The starting design is a 92-residue minibinder with three helices, set against a DUF7878 domain-containing protein from Mesobacillus.

Target: MFFNEQYILLLELGIALKKWLQKIKLNDIESFEYITMDDDEGPLLEFIYTNNGWGIYSRWQEFEFQKSIPIEILIEAIEYFLSDLQEQLLSAYNLRLTDYL

Starting binder: SERERERERRREVIRRRRREAEEEAEEAEREAEEDDPERARGFRAAFIKFVIVSFVLLIIVEADDDMDDEEFEEMIEASRRRFDRRFEAIRN

The binder's second helix lays Ile48, Val51, Ile52, Phe55, Val56 and Ile59 across a hydrophobic surface formed by target helices and strands. Its first helix offers arginines to target Asp84, and its third covers the target loop from Trp60 to Phe63. All structures and binding effects described here are computed, not measured. Each variant mutates the parent, the best binder so far.

## Variant 1: R30E, S54L, L57I, I60V

Binder Arg30 touches target Phe2, while Ser54 has no steady partner. Leu57 grazes target Phe63, and Ile60 meets both Phe63 and Phe65. The modelled interaction gets stronger, and all four mutations are carried forward. Ile57 now rests on target Phe63 and Val60 on Phe65, perhaps fitting these rings better, though no mutation can be credited alone.

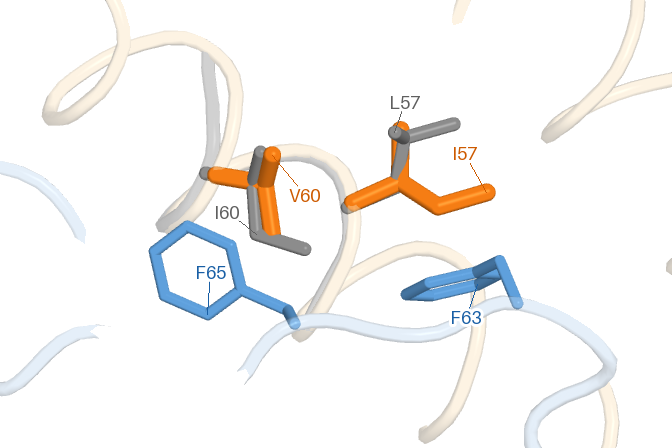
I60V and L57I beside target Phe63 and Phe65, with old side chains gray, new ones orange and target residues blue. These views use one predicted model apiece and draw its polar contacts as dashes; the discussion ignores those that don't recur across predictions.

## Variant 2: R18N, V51A, M75V, S79L

Arg18 bonds to target Asp84 and Gln88, Val51 lies against target Leu10 and Phe81, and Met75 and, faintly, Ser79 touch target Phe63. This variant is far inferior by the score. Leu79 reaches target Trp60, but Asn18 loses its partners and Ala51 loses Phe81. Shortening these two side chains probably sacrifices both charge pairing and hydrophobic burial.

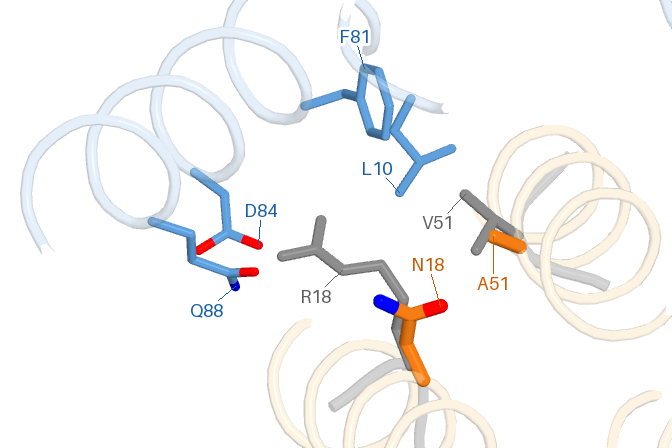
V51A and R18N with target Leu10, Phe81, Asp84 and Gln88.

## Variant 3: E29Q, R86M

In the parent, Glu29 leans on target Gln6 and Arg86 on target Trp60. The mutations are predicted to destabilize the complex. Met86 keeps its contact, but Gln29 only brushes the target, and binder Glu33 now lies near target Glu5, where like charges may repel.

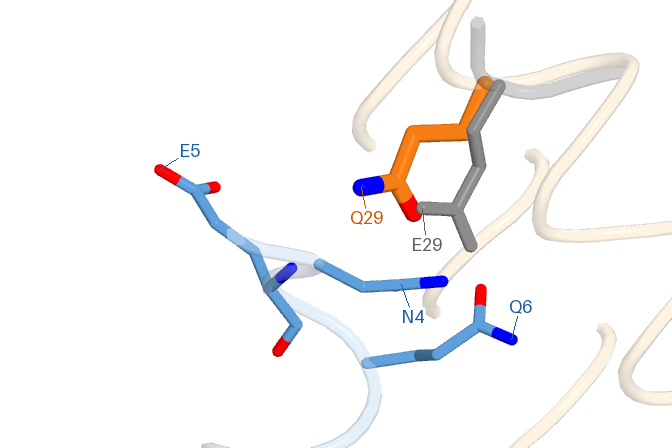
E29Q near target Asn4, Glu5 and Gln6.

## Variant 4: R11H, R15N, R19T, F50Y

The three arginines form salt bridges with target Glu76, Asp84 and Glu87, while Phe50 skims target Trp60. The modelled interaction gets weaker. Asn15 hydrogen-bonds to target Tyr80 and Asp84, but those salt bridges vanish, suggesting that neutral groups serve this acidic helix less well.

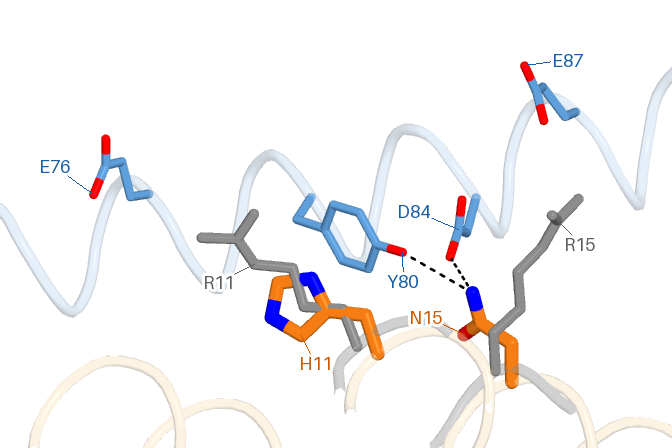
R15N and R11H with target Glu76, Tyr80, Asp84 and Glu87.

## Variant 5: E26K, I52T

Glu26 hydrogen-bonds to target Asn4 and Gln6, and Ile52 nestles among target Tyr34, Leu44 and Leu45. The pair is predicted to destabilize the complex greatly, and no reliable binding arrangement emerges. Burying threonine's hydroxyl in a hydrophobic patch is a plausible cause, although the charge reversal may contribute.

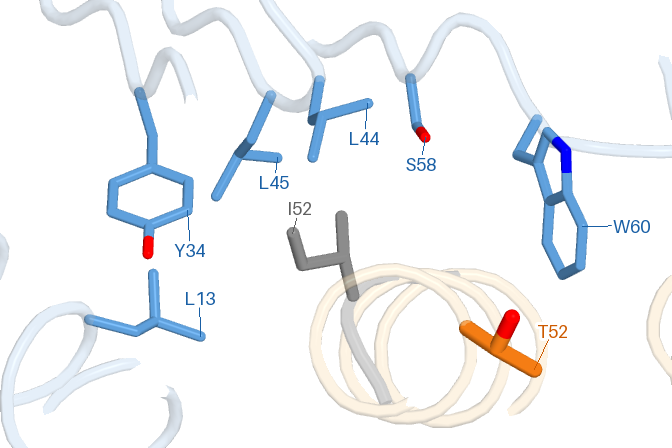
I52T overlaid on the parent's pose, near target Tyr34, Leu44 and Leu45.

## Variant 6: R44K, A46M, I48Y, K49L

Arg44 pairs with target Glu5, and Ile48 covers target Leu9 and Leu10. Lys49 lies along target Leu44 and Trp60, a ring that Ala46 just reaches. The modelled interaction becomes much weaker. The new residues keep most of these partners, but binder Val53, Phe55 and Val56 lose contacts, so added bulk may displace the helix.

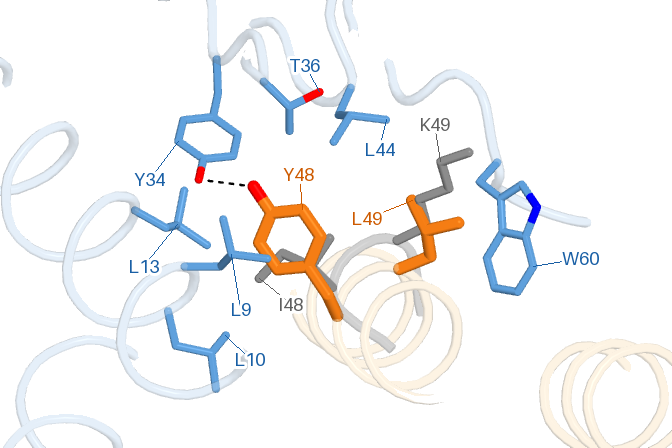
I48Y and K49L with target Leu9, Leu10, Leu44 and Trp60.

## Variant 7: R11I, R18L, R19E, E29K

Arg11 pairs with target Glu76, Arg18 and Arg19 pair with target Asp84, and Glu29 touches target Gln6. By the score, the result is inferior. Lys29 gains a salt bridge to target Glu5, apparently too little to offset the disengagement of all three former arginine positions.

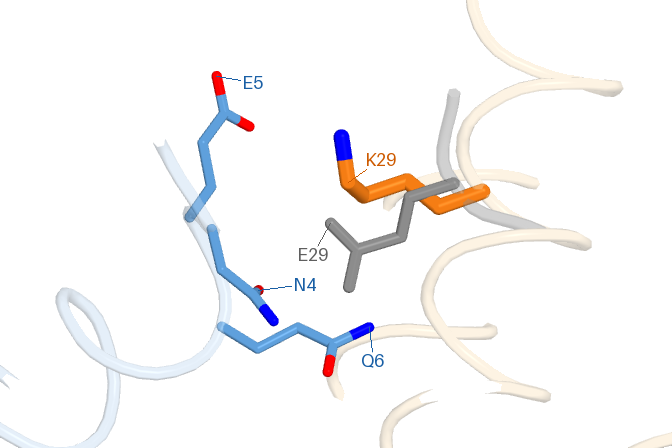
E29K beside target Asn4, Glu5 and Gln6.

## Variant 8: A46L, F55Y

Ala46 lies at the edge of target Trp60, while Phe55 fills a target pocket including Leu17, Leu45, Phe47 and Phe81. The predicted destabilization is large, and the binder cannot be placed with confidence. The pocket may reject tyrosine's hydroxyl, though a larger residue at binder position 46 is also suspect, as in variant 6.

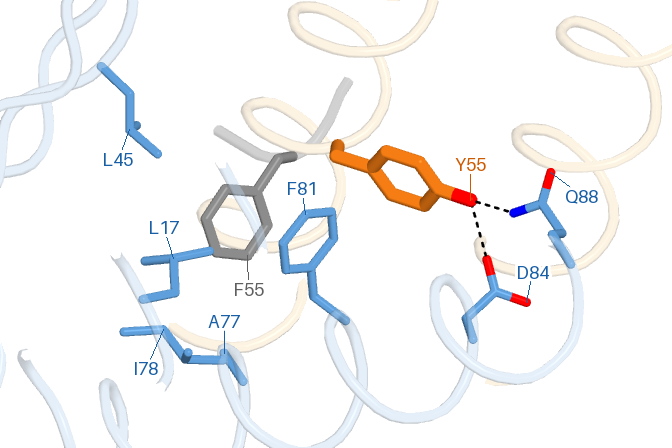
F55Y among target Leu17, Leu45, Ala77, Ile78 and Phe81.

## Variant 9: K49L, E62L

Lys49 rests on target Leu44 and Trp60, and binder Glu62 sits near the like-charged target Glu76. The modelled interaction is essentially unchanged, so the parent stays. Leu49 keeps both partners, suggesting that lysine's hydrocarbon stem does much of the work. Leu62 meets target Ile73, Glu76 and Ala77, with no net benefit.

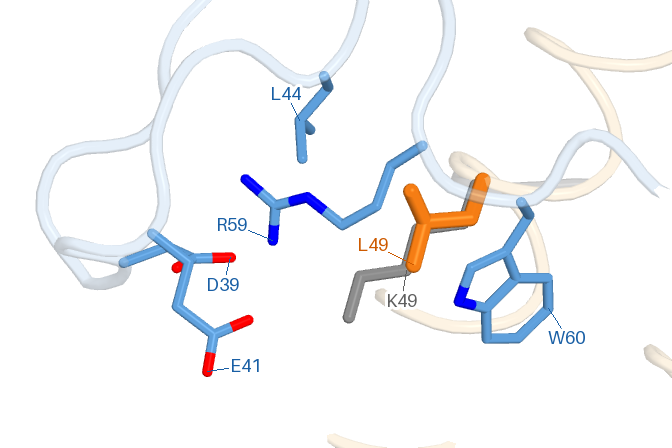
K49L with target Asp39, Leu44 and Trp60.

## Variant 10: E26F, I59F

Glu26 bonds to target Asn4 and Gln6, while Ile59 fits against target Ile56, Leu74 and Ala77. The variant proves far inferior by the score. Phe26 lacks the hydrogen bonds, and Phe59 trades target Ala77 for Ile69 and Ile73. Either lost polar bonding or an oversized ring could be responsible.

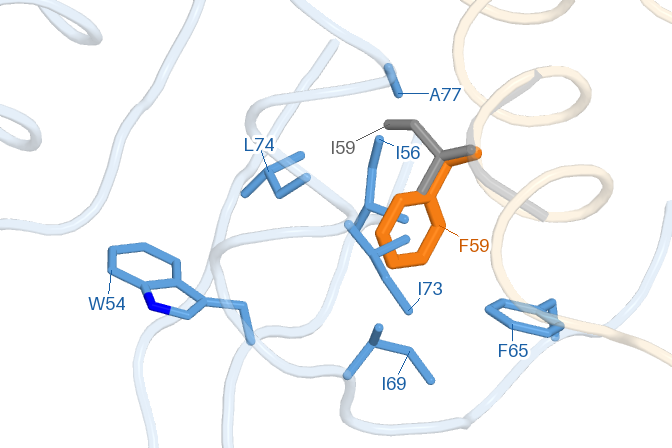
I59F among target Ile56, Ile69, Ile73, Leu74 and Ala77.

## Variant 11: A63K, R86L

Ala63 lightly contacts target Phe65, Ile69 and Ile73, and Arg86 lies on target Trp60. The modelled interaction weakens sharply, leaving no dependable pose. A long, charged lysine probably suits this hydrophobic corner poorly, but variant 3 also lost ground when Arg86 was replaced.

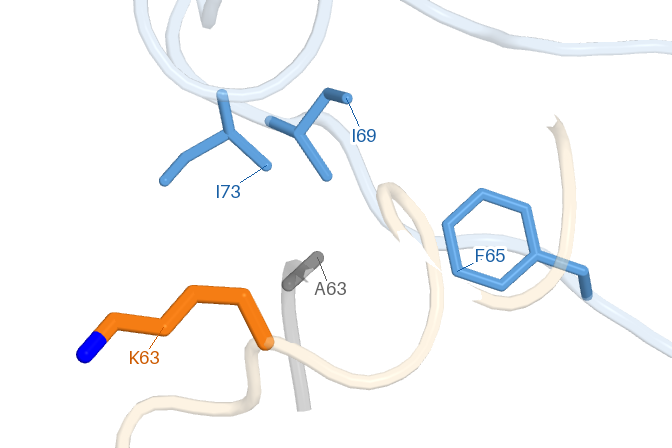
A63K facing target Phe65, Ile69 and Ile73.

## Variant 12: R11N, E12R, R19K, L58Q

Arg11 and Arg19 pair with target Glu76 and Asp84, respectively. Leu58 covers target Ala77 and Tyr80, and Glu12 grazes the latter. Together the mutations are predicted to destabilize the complex severely. Both salt bridges disappear, and Gln58 hydrogen-bonds to the backbone of target Ala77, which may not repay the cost of burying an amide.

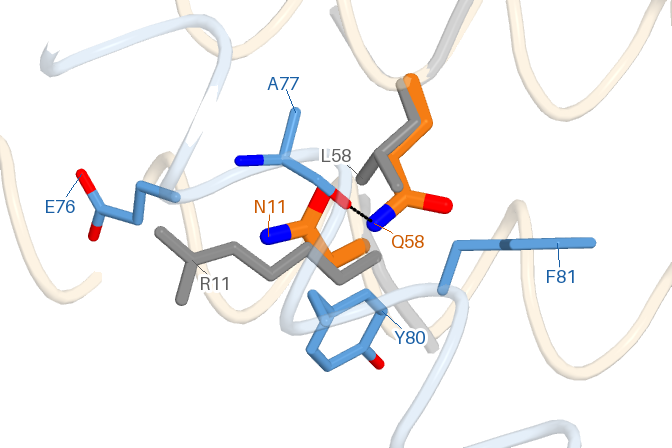
L58Q and R11N with target Glu76, Ala77, Tyr80 and Phe81.

## Variant 13: F47L, F55L

Binder Phe47 touches target Gln6 and Leu10, and Phe55 occupies the pocket around target Leu17 and Phe81. This variant is superior by the score and becomes the parent. Leu47 has no steady partner and Leu55 retains only Leu17 and Phe81, yet binder Arg18 gains target Phe81 and binder Ile59 gains target Phe47. Smaller side chains may let their neighbours settle closer.

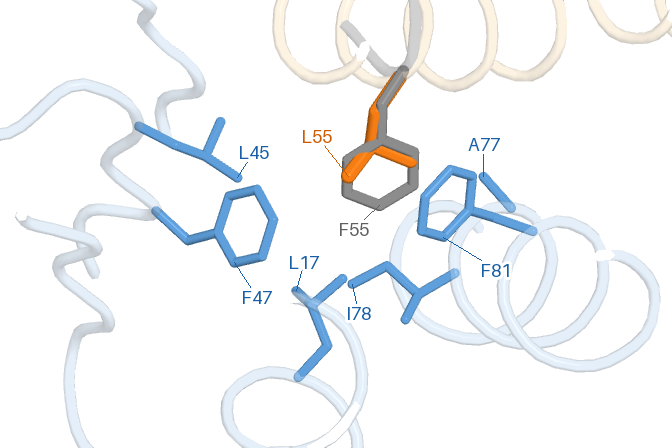
F55L among target Leu17, Leu45, Phe47 and Phe81.

## Variant 14: E22L, R44Y

Glu22 hydrogen-bonds to target Gln88, and Arg44 forms a salt bridge with target Glu5. Against the new parent, the modelled interaction is weaker. Both replacements still touch these partners but make neither polar bond, suggesting that contact alone is insufficient here.

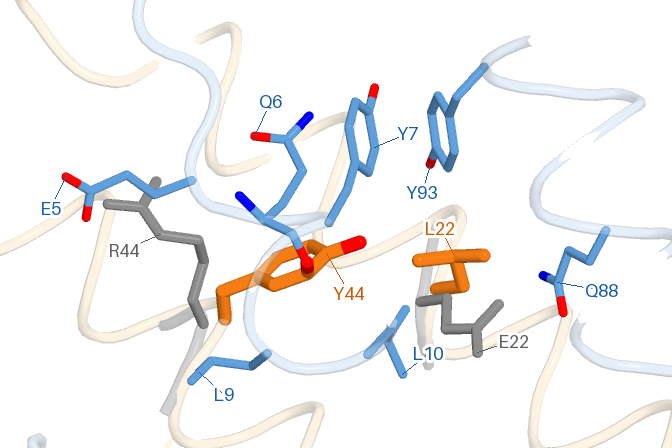
R44Y and E22L with target Glu5, Gln6, Leu10 and Gln88.

## Variant 15: E22M, E29H, R44Y, S79K

Glu22 and Arg44 hold target Gln88 and Glu5, Glu29 touches target Gln6, and Ser79 skims target Glu62 and Phe63. A large destabilization is predicted. Lys79 bonds to the backbone of target Trp60, but the polar bonds at binder positions 22 and 44 again disappear, along with Arg19's bridge to target Asp84. These losses likely outweigh the gains.

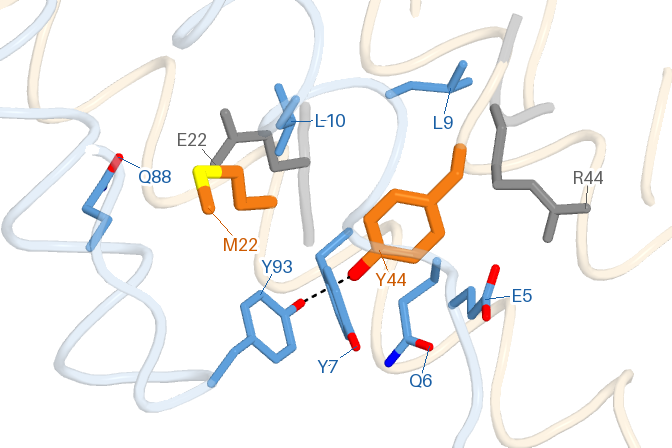
R44Y and E22M near target Glu5, Gln6, Leu10 and Gln88.

## Variant 16: R19K, V56I

Arg19 engages target Asp84 and Gln88, while Val56 touches target Ile56 and Phe63. The variant is about level by the score and is not kept. Lys19 preserves the salt bridge but loses Gln88, and the new isoleucine adds target Leu45 and Tyr57. The effects may be small or may cancel.

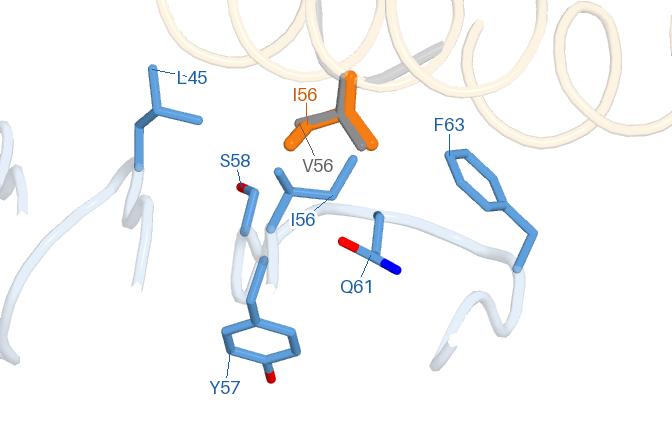
V56I with target Leu45, Ile56, Tyr57 and Phe63.

## Variant 17: I48L, K49R

Ile48 contacts target Leu9, Leu10 and Leu13, and in this parent Lys49 bridges to target Asp39 while lying on Leu44 and Trp60. Predicted stability hardly changes, and the parent is retained. Leu48 gives up only Leu10 and Arg49 keeps every partner, as might be expected of such similar side chains.

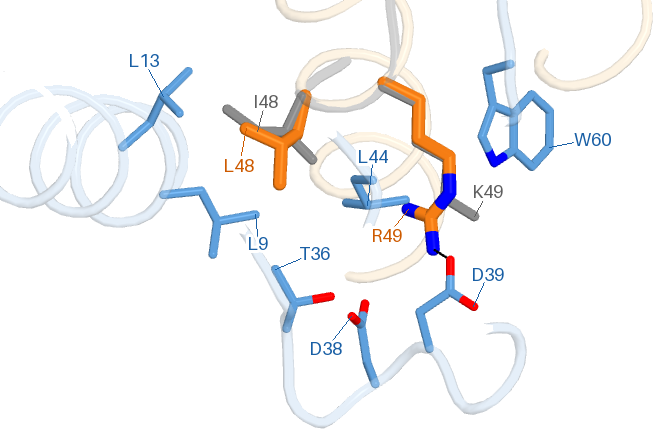
I48L and K49R with target Leu9, Leu13, Asp39 and Trp60.

## Variant 18: R11I, R19Y, I48Y, R82L

Arg11 touches target Tyr80, Arg19 pairs with target Asp84, Ile48 covers the target leucines, and Arg82 bonds to target Glu62 and the Trp60 backbone. The modelled interaction gets weaker. Tyr48 adds a hydrogen bond to target Tyr34, but Tyr19 and Leu82 cannot form salt bridges, which probably matters more. Tyrosine's bulk may also hurt.

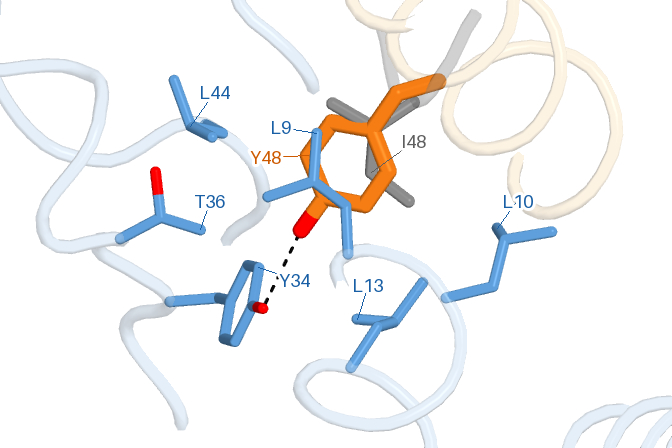
I48Y among target Leu9, Leu10, Leu13, Tyr34 and Thr36.

## The final design

The best design is variant 13, which carries R30E, F47L, S54L, F55L, L57I and I60V. It is far superior to the start by the score, and its interface is predicted with confidence.

Final binder: SERERERERRREVIRRRRREAEEEAEEAEEEAEEDDPERARGFRAALIKFVIVLLVILIVVEADDDMDDEEFEEMIEASRRRFDRRFEAIRN

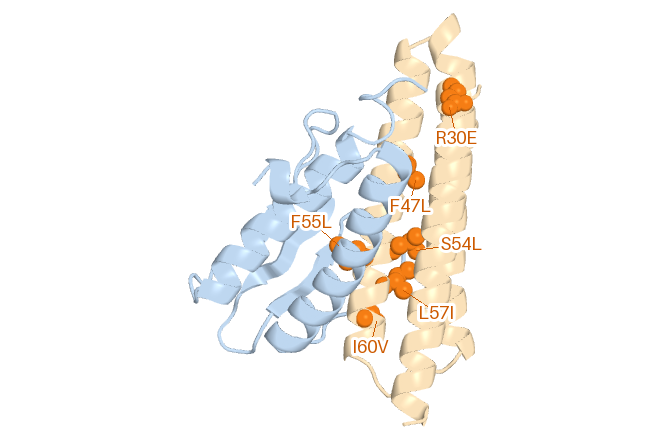
The final complex, with the target pale blue, the binder pale orange and side chains that differ from the start as orange spheres.

The predictions favor an aliphatic face on the binder's second helix: Ile48, Val51, Ile52, Leu55, Val56, Leu58 and Ile59 over the hydrophobic surface, with Ile57 and Val60 against target Phe63 and Phe65. Around it, they favor positive residues at binder positions 15, 18 and 19 for target Asp84, Arg44 for target Glu5, Arg82 for target Glu62, and Glu22 to hydrogen-bond with target Gln88. Binder position 49 appears to accept lysine, arginine or leucine.

Because mutations came in groups, individual cautions remain inferences. The predictions argue against polar groups at binder positions 52, 55 and 58, aromatic rings at 48 and 59, enlarging Ala46 or Ala63, shrinking Val51, and trading the surrounding salt bridges for neutral contacts.